The target is stringent starvation protein B.

Target sequence: MIDKILNDTNFINLMQKGIYECLQILIKEDIEFSILVNTKFVTLEPHLPKEIDMISNNPYCVFALGGYTFKSIILNHENIEFHAGFGPDDFATFVKVDLGAITQIQVSDNIIFVNFSNYFKKHNDQKHKEKSMNAFLNNPSNKDILKK

Starting binder sequence: MRRTVTVDVTARGRRYRLRLEFDEDDDGNVSNPQAIVRRLDADAEPVTAPVVARSRIDDDGDLIVFFSVKLPGLNGWVRVPVTDEELN

Modelled complex:
């Protein structure tokens, strides 16, 4: 019932646009912020080593975008990218987050925006992966690989 | 246009000289980064190091480039600060 609206593509796009506009305002006004994100839609370049990989081990993560990291922000309509350091040695990586996967925007520990949608990437990517896997599974040589 | 910047950095007590090379297009997009790194506090030859770069144009129209470099002998990548004056 509520899931119809939270999973609706138009509602997801509405929330993503709201996130974009909110972040635009904060960046233009030079206001540092934090974002709570669904880690499924976070990309790192390079990847974190296992001993400090807080992203892969948690379904949600807070990124505090202040100081150097704030200055490094590149905001696009689909994602936000920033240059962050992790762990005791300040392991450097570029972090890219889908805007639709941002669940909260916080300023000075106050939530100023909540994204209520259940974000997902478009279905055609899902269908393409399913078609590719089905073709892979229906190939006799590939079926033997999967049985092992 | 291929550009080159040389910077010295200290990371975890070790001193390095980095030659950072990259292509810049007319829109300020950066591609094909390369890092040649030499450790200064040891008898070491220069080596090519893994590097990732990102760029943007600031409010004054100046290029800002952000580099991550995997320095030899360290377990991990470091942020290499490059000032606007070093680029421009």
């Amino acid at each position: 019932m509520i899931d119809k609206i939270l999973n609706d593509t138009n509602f997801i796009n509405l929330m993503q646009k709201g996130i974009y506009e909110c972040l635009q305002i904060l960046i233009k006004e030079d206001i540092e912020f934090s974002i709570l994100v669904n880690t499924k839609f976070v990309t790192l370049e390079p990847h974190l080593p296992k001993e400090i990989d807080m992203i892969s081990n948690n379904p949600y993560c807070v990124f505090a975008l202040g100081g150097y990291t704030f200055k490094s922000i590149i905001l696009n309509h689909e994602n936000i990218e920033f240059h962050a350091g992790f762990g005791p040695d300040d392991f450097a990586t570029f972090v890219k987050v889908d805007l639709g996967a941002i669940t909260q925007i916080q300023v000075s520990d106050n939530i100023i925006f909540v994204n209520f949608s259940n974000y997902f990437k478009k279905h055609n990517d899902q269908k393409h992966k399913e078609k590719s896997m089905n073709a892979f599974l229906n190939n006799p040589s590939n079926k033997d690989i999967l049985k092992k | 246009m291929r550009r080159t910047v040389t910077v010295d950095v200290t990371a975890r007590g070790r001193r390095y000289r980095l030659r950072l090379e990259f292509d810049e297009d007319d829109d300020g997009n950066v591609s094909n980064p390369q890092a040649i790194v030499r450790r200064l506090d040891a008898d070491a030859e220069p080596v090519t190091a893994p590097v990732v770069a990102r760029s943007r144009i600031d409010d004054d129209g100046d290029l800002i480039v952000f580099f991550s470099v995997k320095l030899p002998g360290l377990n991990g990548w470091v942020r290499v600060p490059v000032t606007d004056e070093e680029l421009n």

All structures and binding outcomes here are computer predictions, not measurements.

## Mutant 1: D62N/E86Q

Binder residues D62, in strand 6, and E86, in a loop, make no lasting contact with the target. Owing to D62N/E86Q, the complex is predicted to weaken. No reliable binding arrangement emerges. Both mutations remove a negative charge, but the contacts do not explain the loss.

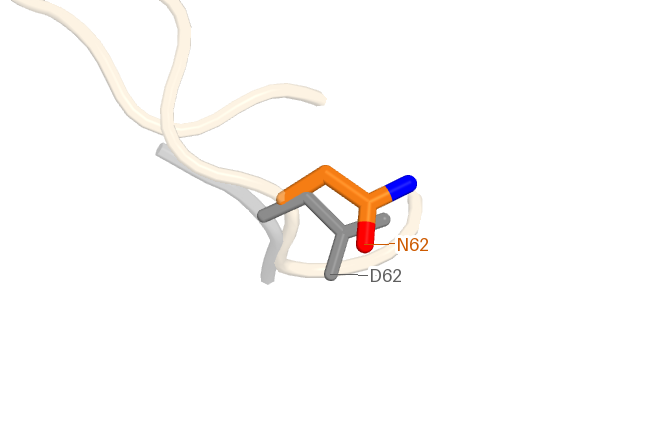
D62N overlaid on the parent's pose, with no target residue near enough to draw; close-ups show old side chains gray, new ones orange and target residues blue. Dashes in these pictures mark polar contacts in a single prediction; the discussion ignores those that don't recur across predictions.

## Mutant 2: R56Y/F66Y

Binder R56, in strand 5, hydrogen-bonds to the backbone of target K71 and rests against I74. Binder F66, in strand 6, lies against target Y68, K71, S72 and F94. With R56Y/F66Y in place, predicted binding is weaker than for the parent sequence. The binder's placement becomes uncertain. Losing arginine's hydrogen bond or burying a new hydroxyl at 66 could be responsible.

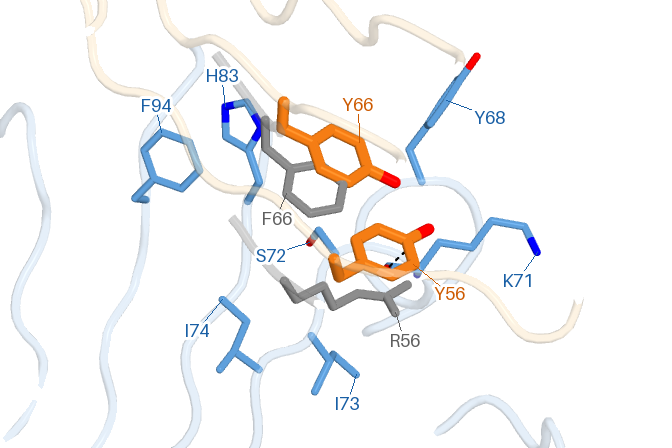
R56Y/F66Y with target Y68, K71, S72, I73, I74, H83 and F94.

## Mutant 3: S55A

Binder S55, in strand 5, only grazes target I74. The S55A variant is predicted to show weaker binding than the parent sequence. It has no dependable pose. So marginal a contact hardly explains this, though the lost hydroxyl might matter within the binder.

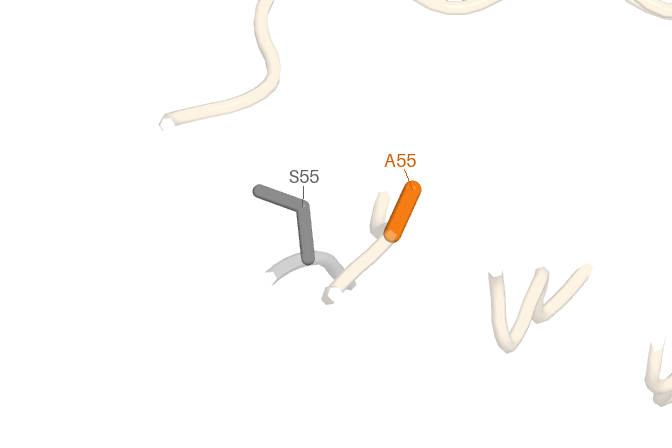
S55A overlaid on the parent's pose, with no target residue near enough to draw.

## Mutant 4: R56A/F66Y

Binder R56 reaches target K71 and I74, while F66 sits against the neighboring aromatic patch. In silico, the R56A/F66Y variant's affinity declines relative to the parent sequence. Its position is again unresolved. Alanine cannot supply arginine's hydrogen bond, but F66Y, shared with mutant 2, could account for both results.

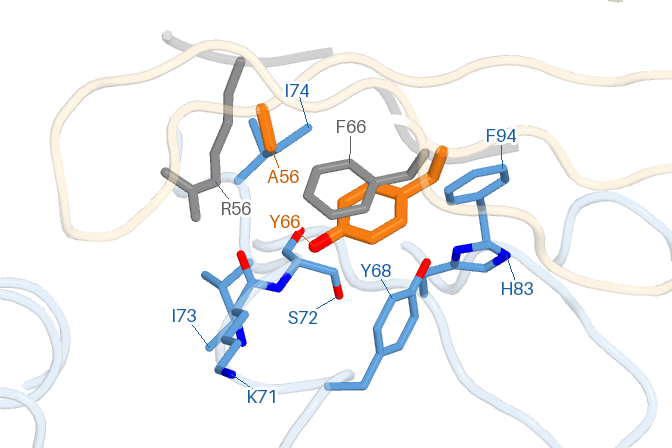
R56A/F66Y overlaid on the parent's pose, with target Y68, K71, S72, I73, I74, H83 and F94.

## Mutant 5: R56Y/F67P

Binder R56 bonds to the target's K71 backbone, whereas F67, in strand 6, just brushes target H83 and F94. Owing to R56Y/F67P, the modelled complex weakens sharply. No trustworthy pose is found. Proline lacks a backbone NH and may disrupt the strand, adding to any cost of replacing R56.

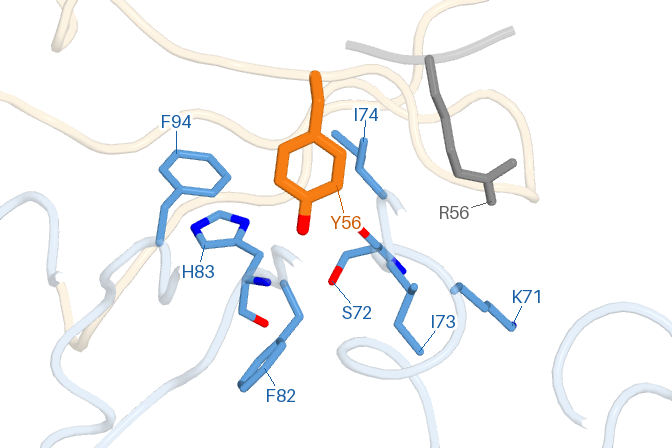
R56Y overlaid on the parent's pose, with target K71, S72, I73, I74, F82, H83 and F94.

## Mutant 6: A53N/F66Y

Binder A53, in strand 5, skims target F94, which F66 also contacts. With A53N/F66Y in place, computed binding is weaker than for the parent sequence. The arrangement is uncertain. Every mutant carrying F66Y has lost ground, suggesting that the hydroxyl fits poorly, although it is never tested alone.

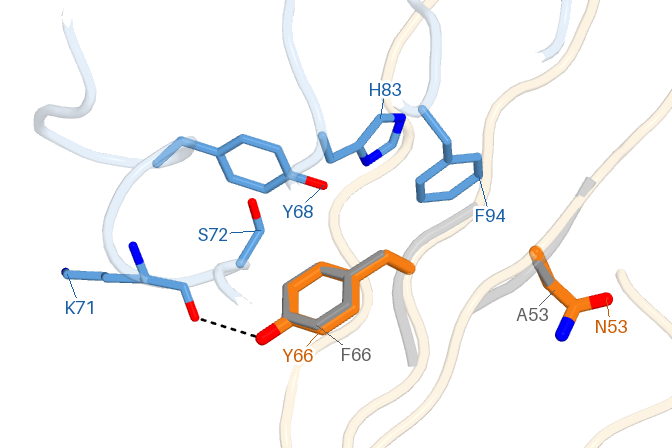
A53N/F66Y with target Y68, K71, S72, H83 and F94.

## Mutant 7: R12Y/R79K

Binder R12, in a loop, forms a salt bridge with target D89. Binder R79, in strand 7, contacts target Y68, H83, A84 and A92, hydrogen-bonds to the H83 backbone and pairs with D90. The R12Y/R79K variant is expected to show much stronger binding than the parent sequence, and it becomes the new parent.

Y12 still lies against D89, without a salt bridge. K79 keeps the packing and the D90 pairing but loses the backbone bond. The two lost polar interactions thus seem dispensable, but the contacts neither explain the gain nor assign it to one mutation.

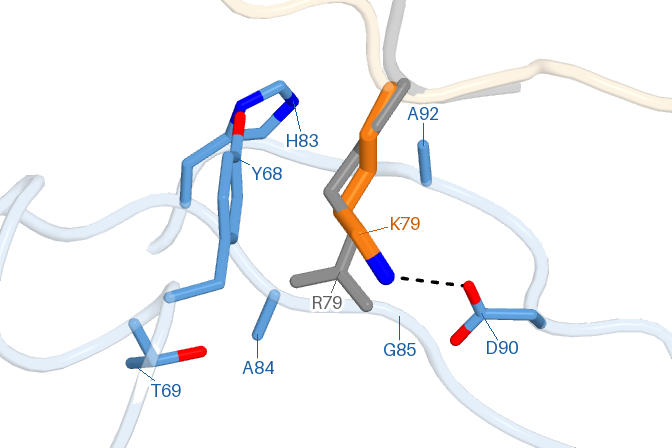
R79K with target Y68, T69, H83, A84, G85, D90 and A92.

## Mutant 8: W77Y/K79A

Binder W77, in strand 7, contacts target P46, F91 and A92 and shares a backbone-to-backbone hydrogen bond with A92. Binder K79 spans target Y68, H83, A84 and A92 and pairs with D90. In silico, the W77Y/K79A variant's affinity improves over the parent sequence, so both mutations carry forward.

Y77 preserves the tryptophan's contacts, while A79 touches only Y68. A smaller aromatic ring apparently suffices, and the D90 salt bridge appears unnecessary. Which mutation helps is unresolved.

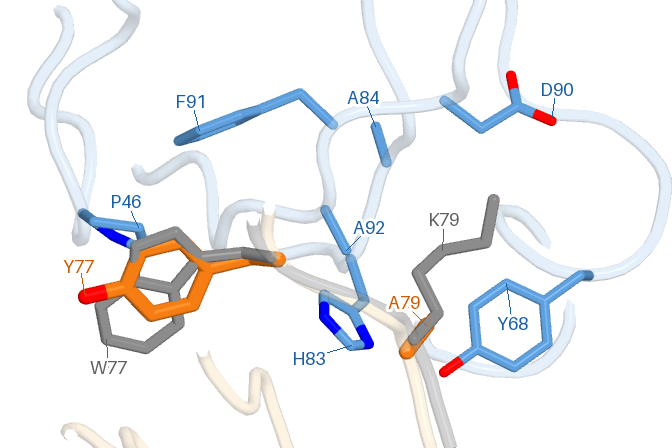
W77Y/K79A with target P46, Y68, H83, A84, D90, F91 and A92.

## Mutant 9: F67S/Y77T

Binder F67 lightly touches target H83 and F94, and Y77 covers P46, F91 and A92. Owing to F67S/Y77T, the complex is expected to weaken greatly. It has no well-defined pose. Small polar side chains replace both rings, possibly costing packing at the interface and inside the binder.

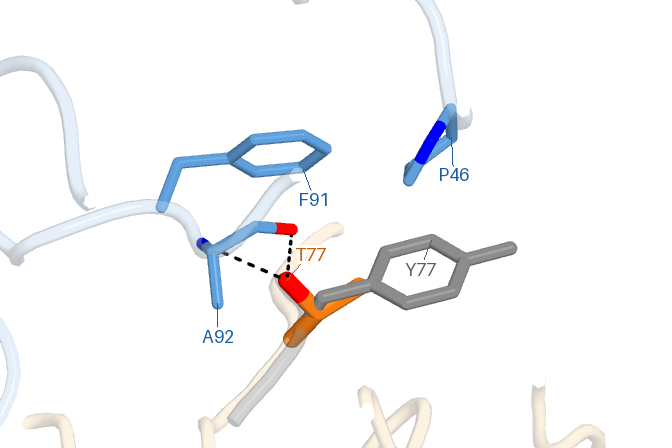
Y77T with target P46, F91 and A92.

## Mutant 10: F67E/V80A

Binder F67 has only glancing contact with target H83 and F94, as does V80, in strand 7, with H83. With F67E/V80A in place, predicted binding is far weaker than for the parent sequence. The binder cannot be placed reliably. Strand side chains alternate sides, so these residues may face the binder's core, where a charge or cavity would be costly.

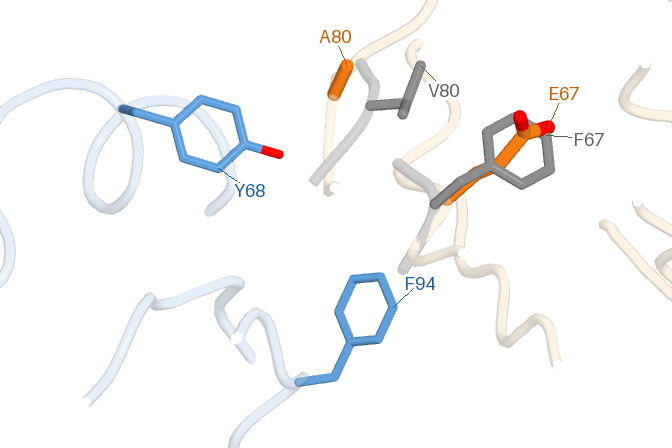
F67E/V80A overlaid on the parent's pose, with target Y68 and F94.

## Mutant 11: P81M

Binder P81, in strand 7, rests against target Y68. The P81M variant is predicted to show stronger binding than the parent sequence, which it replaces.

M81 retains the Y68 contact. Elsewhere, binder S68 gains contact with target F94, and binder F66 picks up K71, a contact also seen in the starting design. Methionine's flexible nonpolar chain suits an aromatic neighbor, and removing proline may let the sheet settle closer.

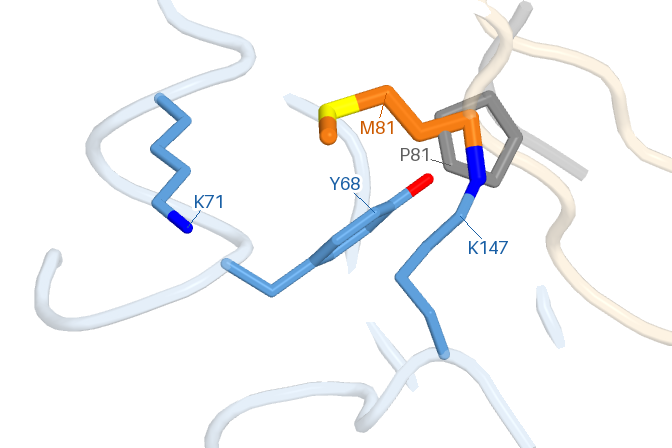
P81M with target Y68, K71 and K147.

## Mutant 12: V52L/F66A

Binder V52, in strand 5, contacts target E45 and F94, while F66 meets target Y68, K71, S72 and F94. In silico, the V52L/F66A variant's affinity falls below that of the parent sequence.

L52 keeps the same partners. A66 touches only H83 and F94, and binder M81 now reaches target K71 and S72. Losing the ring is the likelier cause, with methionine apparently unable to compensate, though V52L may contribute.

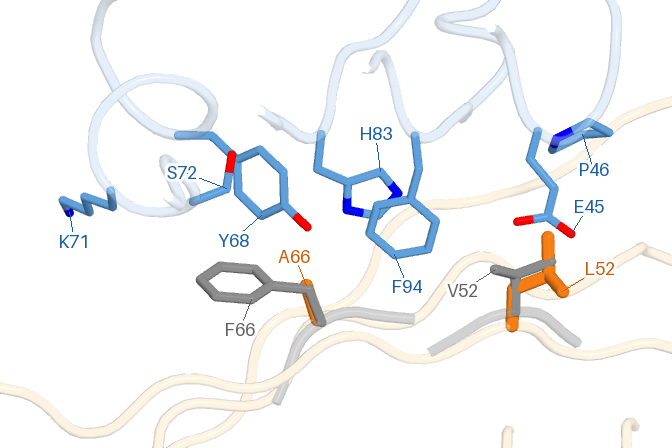
V52L/F66A with target E45, P46, Y68, K71, S72, H83 and F94.

## Mutant 13: D8K

Binder D8, in strand 1, has no persistent target contact. With D8K, the modelled complex stays about as strong as before, and the parent sequence is kept. K8 also stays clear of the target, which probably explains why reversing the charge matters little.

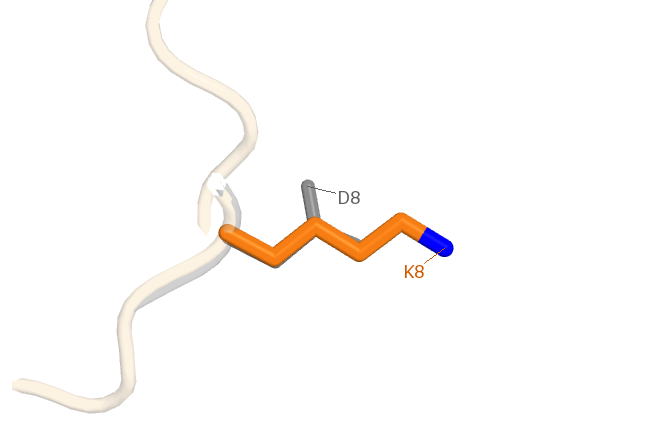
D8K, with no target residue near enough to draw.

## Mutant 14: F67Y/V78I

Binder F67 grazes target H83 and F94, and V78, in strand 7, grazes A92. With F67Y/V78I in place, computed binding is weaker than for the parent sequence. The same faint contacts persist and offer no explanation. The added hydroxyl or extra bulk may disturb the binder's internal packing.

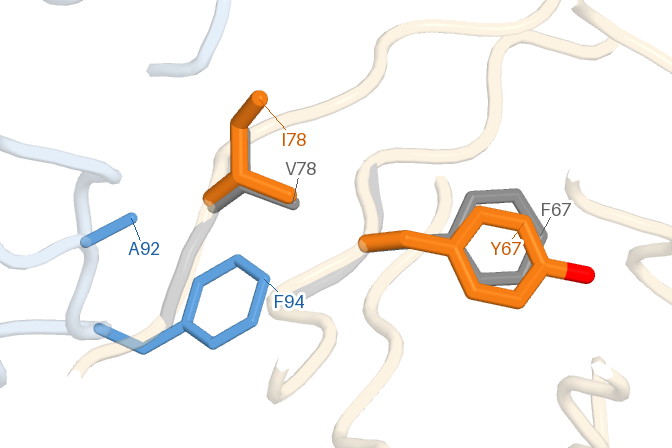
F67Y/V78I with target A92 and F94.

## Mutant 15: Y77T

Binder Y77 lies across target P46, F91 and A92, with a backbone-to-backbone bond to A92. The Y77T variant is expected to show much weaker binding than the parent sequence.

T77 still touches F91 and hydrogen-bonds to the A92 backbone, but no longer packs against P46 or A92. Threonine seems too short to cover the nonpolar surface that tryptophan and tyrosine both reach. This mutation alone could account for mutant 9's large loss.

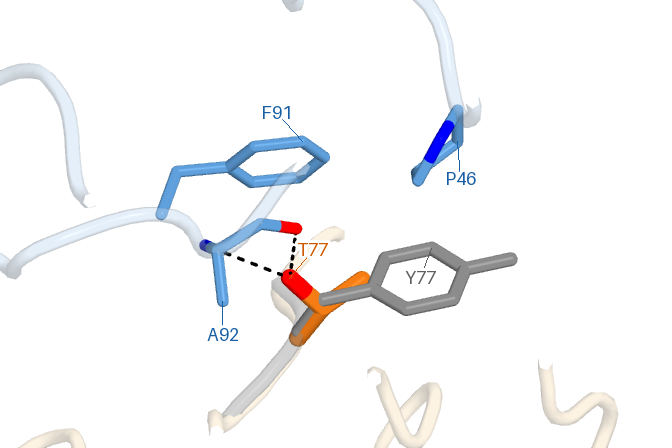
Y77T with target P46, F91 and A92.

## Mutant 16: Y12H/R54E

Binder Y12 rests on target D89. Binder R54, in strand 5, forms salt bridges with target E45 and E81 and lies against E81 and F94. In silico, the Y12H/R54E variant's affinity declines steeply relative to the parent sequence.

The binder adopts a different pose. H12 has no stable contact, while E54 meets target P46 and H47, hydrogen-bonding to the H47 side chain and backbone. Repulsion from the target's glutamates plausibly drives the shift, though Y12H may share responsibility.

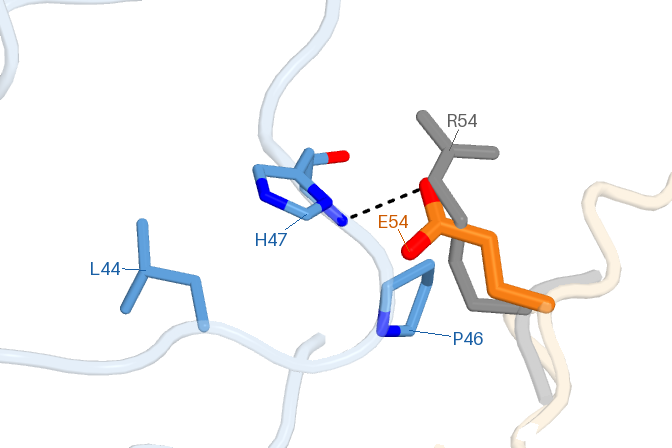
R54E with target L44, P46 and H47, the parent binder overlaid on the new pose.

## The resulting design

Mutant 11 is the best design overall. It carries R12Y/W77Y/R79A/P81M relative to the start and has a confidently modelled interface, with far stronger predicted binding.

Final binder sequence: MRRTVTVDVTAYGRRYRLRLEFDEDDDGNVSNPQAIVRRLDADAEPVTAPVVARSRIDDDGDLIVFFSVKLPGLNGYVAVMVTDEELN

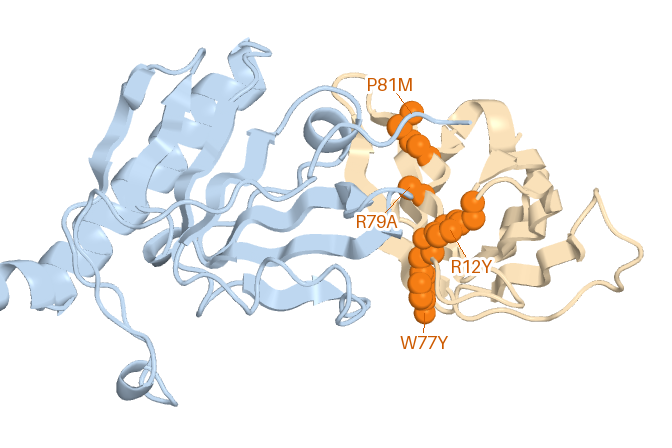
The final complex, with the target pale blue, the binder pale orange and side chains differing from the start as orange spheres.

The predictions favor an aromatic residue at binder position 77, covering target P46, F91 and A92 while its backbone pairs with A92. They also favor phenylalanine at 66, against target Y68, K71, S72 and F94, and methionine over proline at 81, beside target Y68.

The best model keeps binder R54 facing target E45 and E81, R56 bonding to the K71 backbone, and V52 against E45 and F94. Binder S68 hydrogen-bonds to target H83 and the A92 backbone. Salt bridges to target D89 and D90 appear unnecessary, since tyrosine at binder position 12 and alanine at 79 serve well.

The clearest change to avoid is threonine at 77. Paired mutations also argue, less directly, against a negative charge at 54 and against replacing binder R56, F66 or F67. Even positions with little target contact deserve care, as the predicted loss from S55A shows.